Biochemist: The target is the coenzyme Q-binding protein COQ10 START domain-containing protein from Nitrosopumilales.

Target sequence: MPKFSLERIIDAKRESVYNIFSDFENFPKLFPQHFPSIRVRSVRNNISVVEEYLRLGDKEFLIMAKHVSNSPTSHDVFVIGGDAKGSIFKEKFLELEKGTKVMVEVDFKIKGKLKISSLFGKNTYEQDYGKILDDFVKNAEN

Starting nanobody sequence: QVQLVESGGGLVQPGRSLRLSCAASGYNFSILEIAWYRQAPGKQRELVASIDRDGSTNYADSVKGRFTISRDNGKNTVYLQMNSLKPEDTAVYYCNVFFLDYWGQGTQVTVSS

This is the structural model for those sequences.
């Protein structure tokens, strides 16, 4: 199963970066190529249960995800249903003297056709996620 | 709000049957794994049965062959058919989405002579 870590340094204040990365309801507007659809099903304190489509390269995942938001330091995503159930995406936001470091840990649990793609290259999913992360960075610096 | 509502509990004699229902609202129920748990007084909550989106099921050893979990995605409902009930099945039964730590009131099942 693909496990990987990515990090980026972003030329923006941590609170601003956090808001871009955690405003998942706005993702279809800002990043429709990565998140074609987002539908919030419940909100309880800092936890949201969200039905979402996620595109990684040429593959599309329909997931039910639990988003745990601890502004401005962490946004964790736990896939509780659908494709890739059991996957975890953890985002940490570190304040720097200039800018913000975003550290992302991904533990991808993939089955069926989606698993076949994983067997041919862990790098493919990491590269595709990196492209998503790059688009977020570009948006956060504008 | 995520809401799963349990129903169908009651007082029954040993050897009889009950059918529990777990109704979900506001969810795309068809992509979720749903599980039944139970908790007897003074004991930890334990997994009884689960059913995944593809219909795959798992059962605790203590209920295999007696209990059947099923789902009706058109009604957003999961059922637990409990046959050949025994006094040790007495508990509050809860349903929940797998991996989610929100619990409702449950439904009481009491098996007694």
């Amino acid at each position: 199963m693909p496990k990987f870590s990515l990090e980026r340094i972003i030329d923006a204040k941590r609170e601003s970066v956090y808001n871009i990365f955690s405003d998942f309801e706005n993702f279809p507007k800002l990043f429709p190529q990565h998140f074609p659809s987002i539908r919030v099903r419940s909100v309880r304190n800092n936890i949201s249960v969200v039905e979402e489509y996620l595109r990684l390269g040429d593959k599309e995942f329909l997931i039910m995800a639990k988003h745990v938001s601890n502004s401005p330091t962490s946004h964790d995503v736990f896939v509780i249903g659908g494709d890739a159930k059991g996957s975890i995406f953890k985002e940490k936001f570190l304040e720097l003297e200039k800018g913000t470091k975003v550290m992302v840990e991904v533990d991808f649990k993939i089955k069926g056709k989606l698993k076949i793609s994983s067997l041919f290259g862990k790098n493919t999913y990491e590269q595709d996620y990196g492209k998503i992360l790059d688009d977020f960075v570009k948006n956060a610096e504008n | 709000q995520v809401q799963l509502v349990e129903s169908g509990g009651g007082l029954v004699q040993p050897g009889r049957s009950l059918r529990l229902s777990c109704a979900a609202s506001g969810y795309n129920f068809s992509i979720l794994e749903i599980a039944w748990y139970r908790q007897a007084p003074g004991k930890q909550r334990e997994l009884v049965a689960s059913i995944d989106r593809d219909g795959s099921t798992n059962y605790a050893d203590s209920v295999k062959g007696r209990f059947t979990i099923s789902r009706d995605n058109g009604k957003n409902t999961v059922y637990l058919q409990m046959n050949s009930l025994k006094p040790e099945d007495t508990a509050v039964y809860y349903c929940n989405v797998f991996f989610l730590d929100y619990w409702g009131q449950g439904t009481q099942v009491t098996v007694s002579s």

Structural biologist: Every structure and outcome here is a computed prediction rather than a measurement.

Biochemist: Numbering each chain sequentially, what happens to affinity when Asn28Tyr is introduced into the binder?

Structural biologist: Predicted affinity falls. Asn28, in CDR1, hydrogen-bonds to the target's Glu51 and rests against it. The variant has no reliable modelled pose, so I can only infer that a bulky ring suits that carboxylate less than a small amide does. The starting design remains the parent sequence.

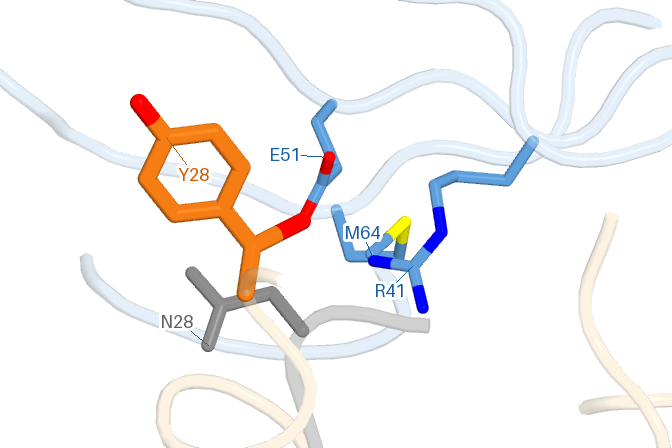
Asn28Tyr is shown with the old side chain gray, the new one orange, and target residues Arg41, Glu51 and Met64 blue. The close-ups each come from a single predicted structure, whose polar contacts are dashed; the text counts only contacts that most of the models share.

Biochemist: How would you classify Asn28Tyr with Glu33Arg and Leu100Tyr: enhancing, neutral or detrimental?

Structural biologist: Detrimental, by prediction. Besides changing Asn28, this replaces CDR1's Glu33, which forms a salt bridge with the target's Lys85, and CDR3's Leu100, which grazes target Val49 and Lys66. Arginine might repel Lys85, but the variant's placement is uncertain, and Asn28Tyr is already unfavorable alone.

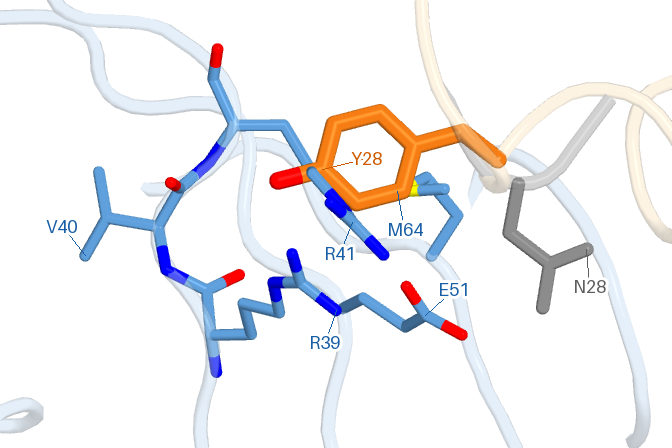
Asn28Tyr is shown near target Arg41, Glu51 and Met64, with the variant laid onto the parent's pose.

Biochemist: Do Glu33Arg, Phe99His and Tyr102Trp together weaken or strengthen the binder's grip?

Structural biologist: They are predicted to weaken it. In the parent's CDR3, Phe99 lies against target Ile80, Lys85 and Gly86, and Tyr102 against target Arg44. Histidine offers less hydrophobic surface, tryptophan needs more room, and arginine reverses the charge facing Lys85. Any of these could matter, and the new contacts cannot be established.

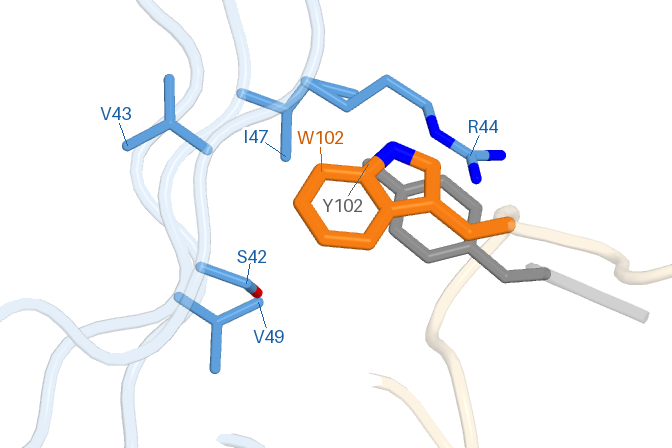
Tyr102Trp is shown with target Ser42, Val43, Arg44 and Val49.

Biochemist: I need a binder at least as good as the parent sequence. Does Tyr27Thr with Asp52Glu and Tyr102Asn clear that bar?

Structural biologist: No, it is predicted to fall short. The binder's Tyr27 and Tyr102 lean on target Arg41 and Arg44 respectively, while Asp52, in CDR2, makes a second salt bridge to target Lys85. No dependable arrangement emerges for the variant. Smaller side chains may cover the arginines less well, and the longer acid may be misaligned.

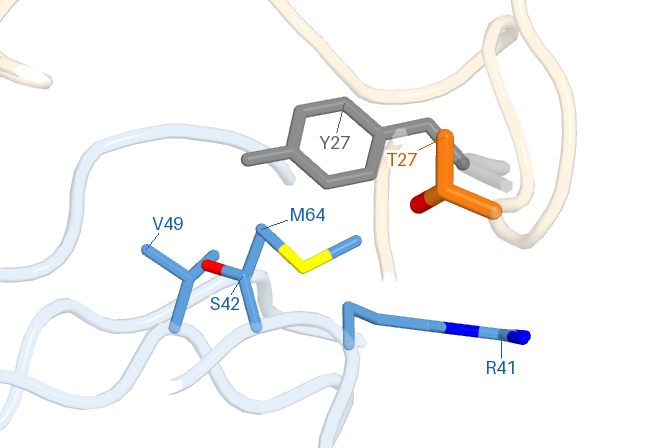
Tyr27Thr is shown with target Arg41, Ser42, Val49 and Met64.

Biochemist: Does binding rise after Ile34Met?

Structural biologist: No, predicted binding falls. Ile34, in CDR1, has no consistent contact with the target, and the variant cannot be placed reliably, so the contacts don't explain this result.

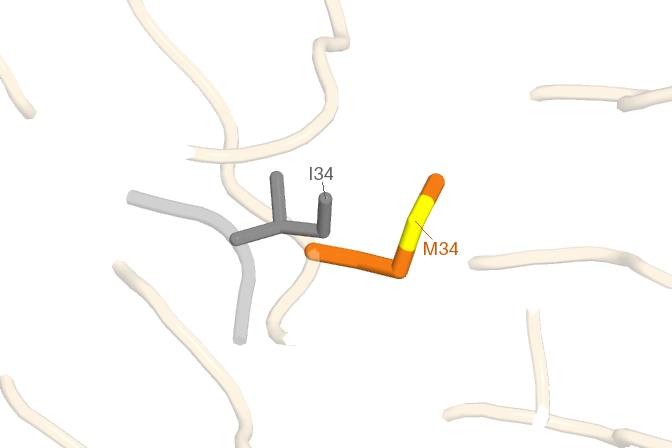
Ile34Met is shown with no target residue close enough to draw.

Biochemist: What happens to affinity with Leu32Tyr?

Structural biologist: Computed affinity drops. Leu32, in CDR1, sits against the target's Met64, a pairing of two hydrophobic side chains. Where tyrosine would settle is unclear, but its rigid ring and polar hydroxyl may fit that surface less well.

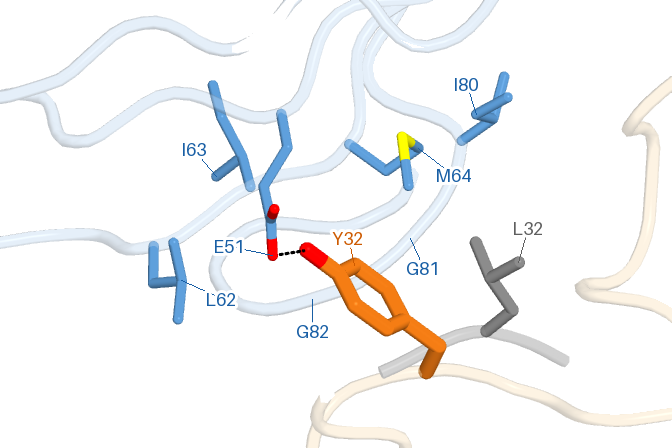
Leu32Tyr is shown with target Leu62, Met64, Ile80 and Gly82.

Biochemist: Is the combination of Leu32Ala, Val97Ile and Phe98Met enhancing, neutral or detrimental?

Structural biologist: The prediction is detrimental. Alanine removes most of the side chain that meets target Met64, while the parent's Val97 and Phe98, in CDR3, only brush target Ile80. Perhaps position 32 needs leucine's particular size, but with three substitutions and no trustworthy pose, that remains an inference.

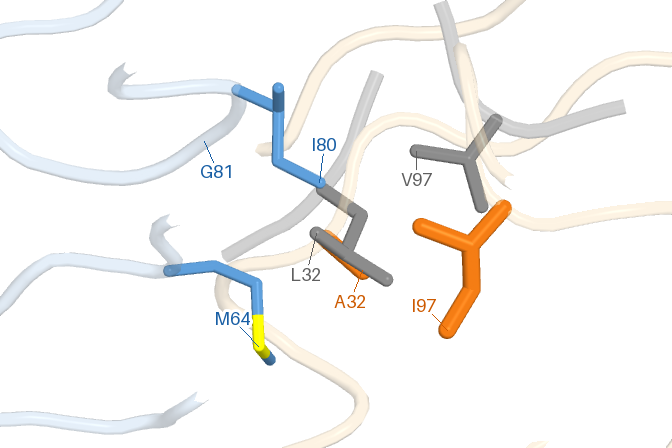
Leu32Ala and Val97Ile are shown with target Met64, Ile80 and Gly81.

Biochemist: Do Arg53Lys, Phe99Arg and Leu100Pro loosen or tighten the grip?

Structural biologist: They loosen the modelled grip. Arg53, in CDR2, touches target Gly82 and forms a salt bridge with Asp83, and lysine keeps the charge with less reach. Arginine at 99 could bring a positive charge near target Ile80 and Lys85, while proline restricts the CDR3 backbone. These are only possibilities, as the variant's binding geometry is unresolved.

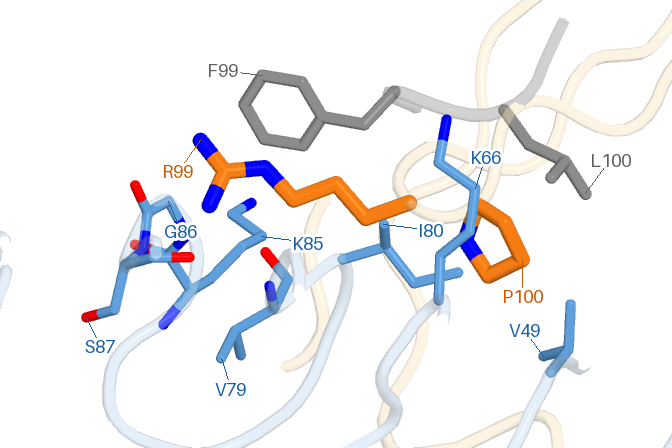
Phe99Arg and Leu100Pro are shown near target Lys66, Ile80 and Lys85, with the variant laid onto the parent's pose.

Biochemist: Does a variant with Gly26Leu, Tyr27Trp and Leu32Val at least match the parent sequence?

Structural biologist: No, it falls short in the prediction. In the parent's CDR1, Gly26 skims target Arg41 and Tyr27 rests on it. Enlarging both might crowd that arginine, while the shorter valine might not reach target Met64. There is no convincing pose to distinguish these explanations.

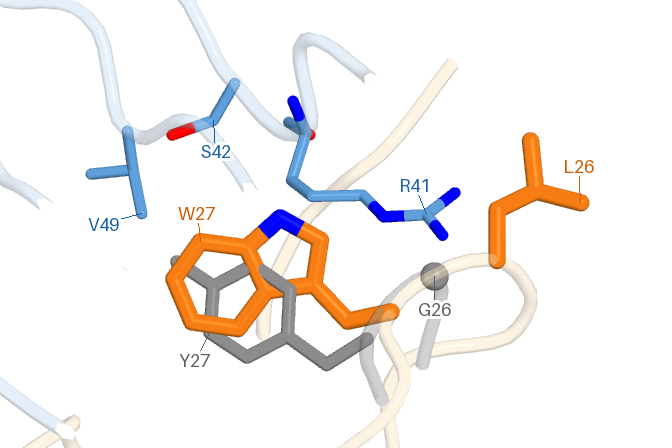
Tyr27Trp and Gly26Leu are shown with target Arg41, Ser42 and Val49.

Biochemist: Does binding rise after Asn28Leu, Ile31Val and Arg53Ser?

Structural biologist: No, it is expected to fall. Ile31, in CDR1, nestles against target Leu62, Met64 and Gly82, and its backbone hydrogen-bonds to that of Gly82. Valine trims this hydrophobic side chain, Leu28 lacks the amide that bonds to target Glu51, and Ser53 lacks the charge that pairs with target Asp83. The variant's contacts are uncertain, and the starting design is still the parent sequence.

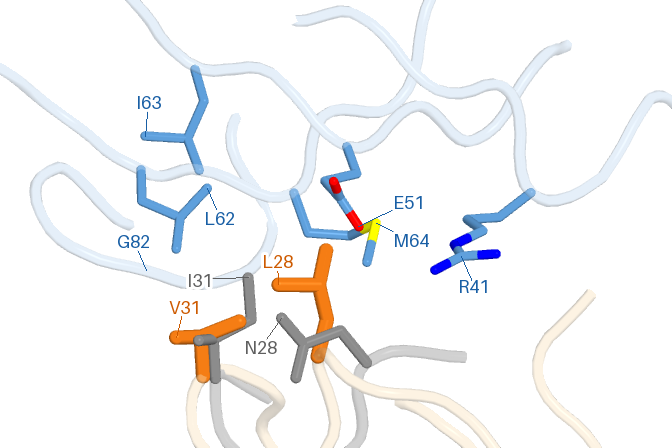
Ile31Val and Asn28Leu are shown with target Glu51, Leu62, Met64 and Gly82.

Biochemist: What happens to affinity when Gly26Lys, Ile31Leu and Tyr102Glu are introduced?

Structural biologist: Predicted affinity rises, and this becomes the parent sequence. Position 26 goes from a glancing contact with target Arg41 to a backbone hydrogen bond. Leu31 keeps the contacts with target Leu62 and Gly82, including the backbone bond, but trades Met64 for Glu51. The binder's Leu32 also gains contact with target Ile80.

Glu102 only grazes target Ser42 and Arg44, where tyrosine lay against Arg44, though its negative charge may suit that basic neighborhood. This round cannot assign the gain to any one substitution.

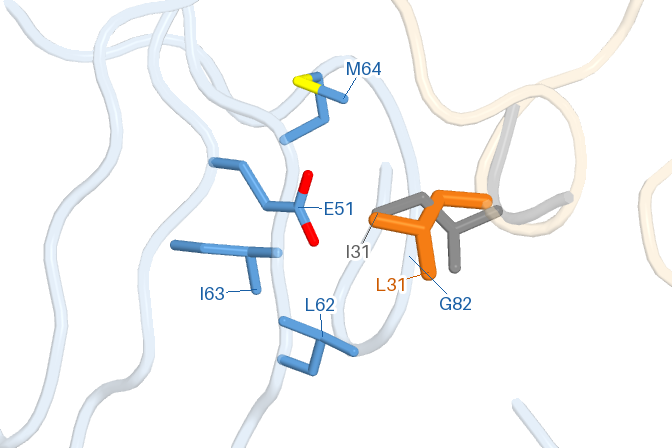
Ile31Leu is shown with target Glu51, Leu62, Met64 and Gly82.

Biochemist: How would you classify Lys26Gly, which restores the original residue: enhancing, neutral or detrimental?

Structural biologist: Strongly enhancing, by prediction. Gly26 keeps the backbone hydrogen bond to target Arg41, so that bond does not need lysine. The binder's N-terminus also gains contacts: Gln1 hydrogen-bonds to target Ser42 and the backbone of Val43, and Val2 settles against Arg41. Meanwhile Tyr27 loses its contacts with target Arg41 and Ser42, and Leu31 leaves target Glu51.

Glycine's small size and flexibility may let the N-terminus approach, and removing a positive charge near Arg41 could help. This is the new parent sequence, carrying Leu31 and Glu102 forward.

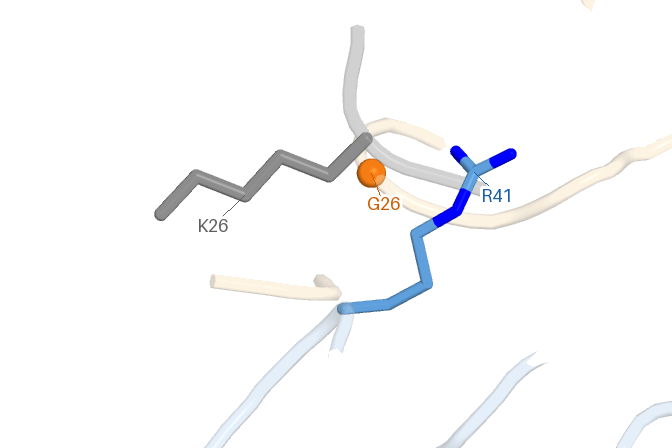
Lys26Gly is shown with target Arg41.

Biochemist: Does Phe99Tyr weaken or strengthen the grip?

Structural biologist: It greatly weakens the predicted grip. In this parent, Phe99 sits among target Phe78, Ile80, Gly86 and Ile88 and makes a backbone hydrogen bond to Lys66. Tyr99 keeps only Ile80 of those and picks up Lys85. The binder's Gln1 also loses its bond to target Ser42, and Val2 its contacts with Arg41 and Arg44, although Leu31 regains target Glu51 and Arg53 regains target Gly82.

The only chemical addition is a hydroxyl, which suggests that this largely hydrophobic patch accommodates a polar tip poorly. Phe99 stays.

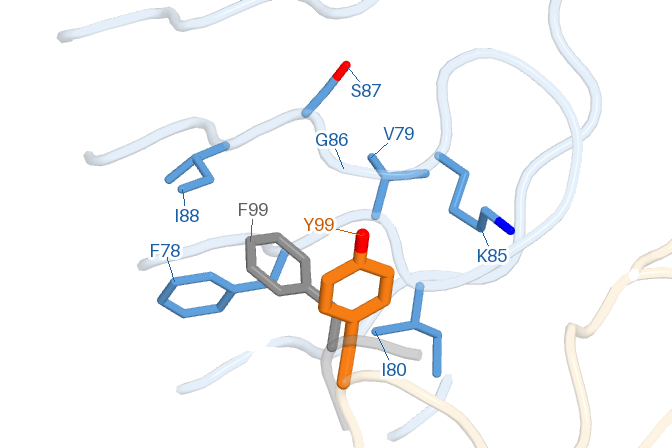
Phe99Tyr is shown with target Phe78, Ile80, Lys85 and Ile88.

Biochemist: Is a variant with Asn28Met, Leu31Val and Phe99Leu at least as good as the parent sequence?

Structural biologist: No, it is predicted to fall far short. Methionine removes the amide that bonds to target Glu51, valine shortens the side chain lying on target Leu62 and Met64, and leucine takes away the ring beside target Phe78 and Ile88. Hydrophobicity may not be enough without a matching shape, but the variant has no reliable pose and the effects cannot be separated.

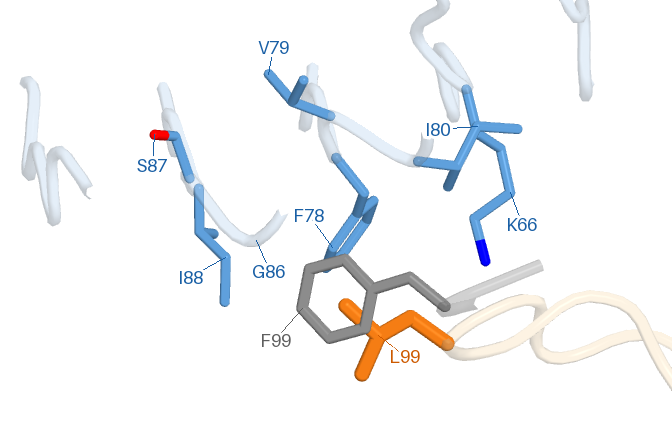
Phe99Leu is shown with target Lys66, Phe78, Ile80 and Ile88.

Biochemist: Does binding rise after Gly26Ser, Asp52Ala and Phe99Arg?

Structural biologist: No, computed binding falls sharply. Serine may constrain the backbone that bonds to target Arg41, alanine cannot form a salt bridge with target Lys85, and arginine would bring charge to the hydrophobic patch that holds Phe99. The new contacts are unresolved, so each is only a possible cause. The parent sequence is kept.

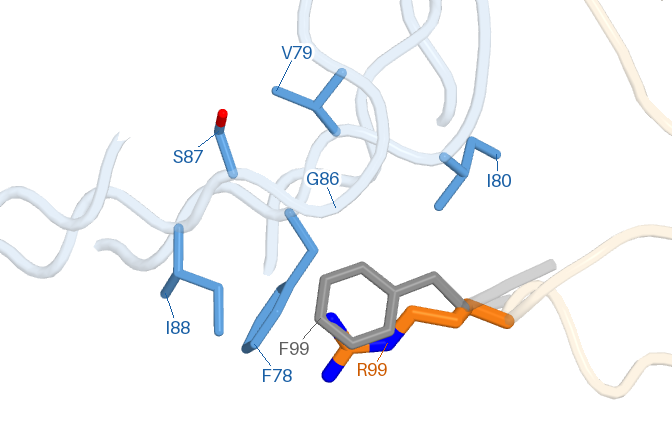
Phe99Arg is shown with target Phe78, Ile80, Gly86 and Ile88.

Biochemist: Which design is best overall?

Structural biologist: The one from the Lys26Gly round, which differs from the start only by Ile31Leu and Tyr102Glu. It is predicted to bind far better than the starting design, with moderate confidence in the modelled interface. No variant separates the contributions of those two substitutions.

Its sequence: QVQLVESGGGLVQPGRSLRLSCAASGYNFSLLEIAWYRQAPGKQRELVASIDRDGSTNYADSVKGRFTISRDNGKNTVYLQMNSLKPEDTAVYYCNVFFLDEWGQGTQVTVSS

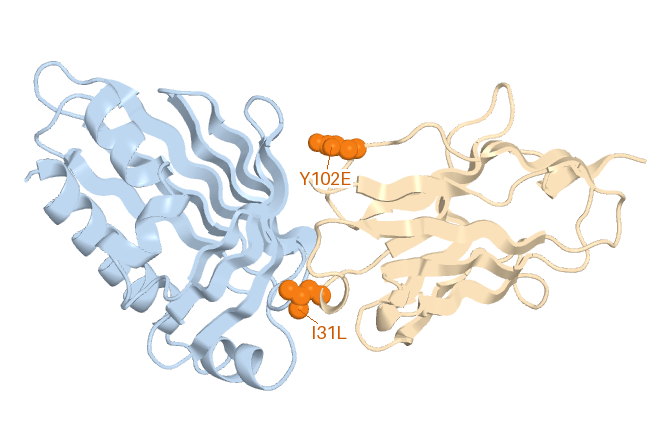
The final complex is shown with the target pale blue, the binder pale orange, and the side chains from Ile31Leu and Tyr102Glu as orange spheres.

Biochemist: What does this target want from a binder?

Structural biologist: The predictions favor closely fitting hydrophobic side chains on the target's strands: Phe99 against target Phe78, Ile80 and Ile88, Leu31 on Leu62 and Met64, Leu32 on Met64, and Val97 on Ile80. Around them, they favor keeping the polar partners: a small amide at binder position 28 for target Glu51, acids at 33 and 52 for Lys85, and arginine at 53 for Asp83. The evidence for those charged positions comes only from combined substitutions.

They also favor glycine at 26, and glutamate at 102 in company with Leu31. In that arrangement, backbone hydrogen bonds link the binder's N-terminus and Gly26 to the target strand from Arg41 to Arg44, Leu31 to target Gly82, and Phe99 and Leu100 to target Lys66.

On the same predictions, avoid lysine at 26, tyrosine at 28 or 32, and methionine at 34. Be especially wary of replacing Phe99, where even an added hydroxyl carries a large predicted cost.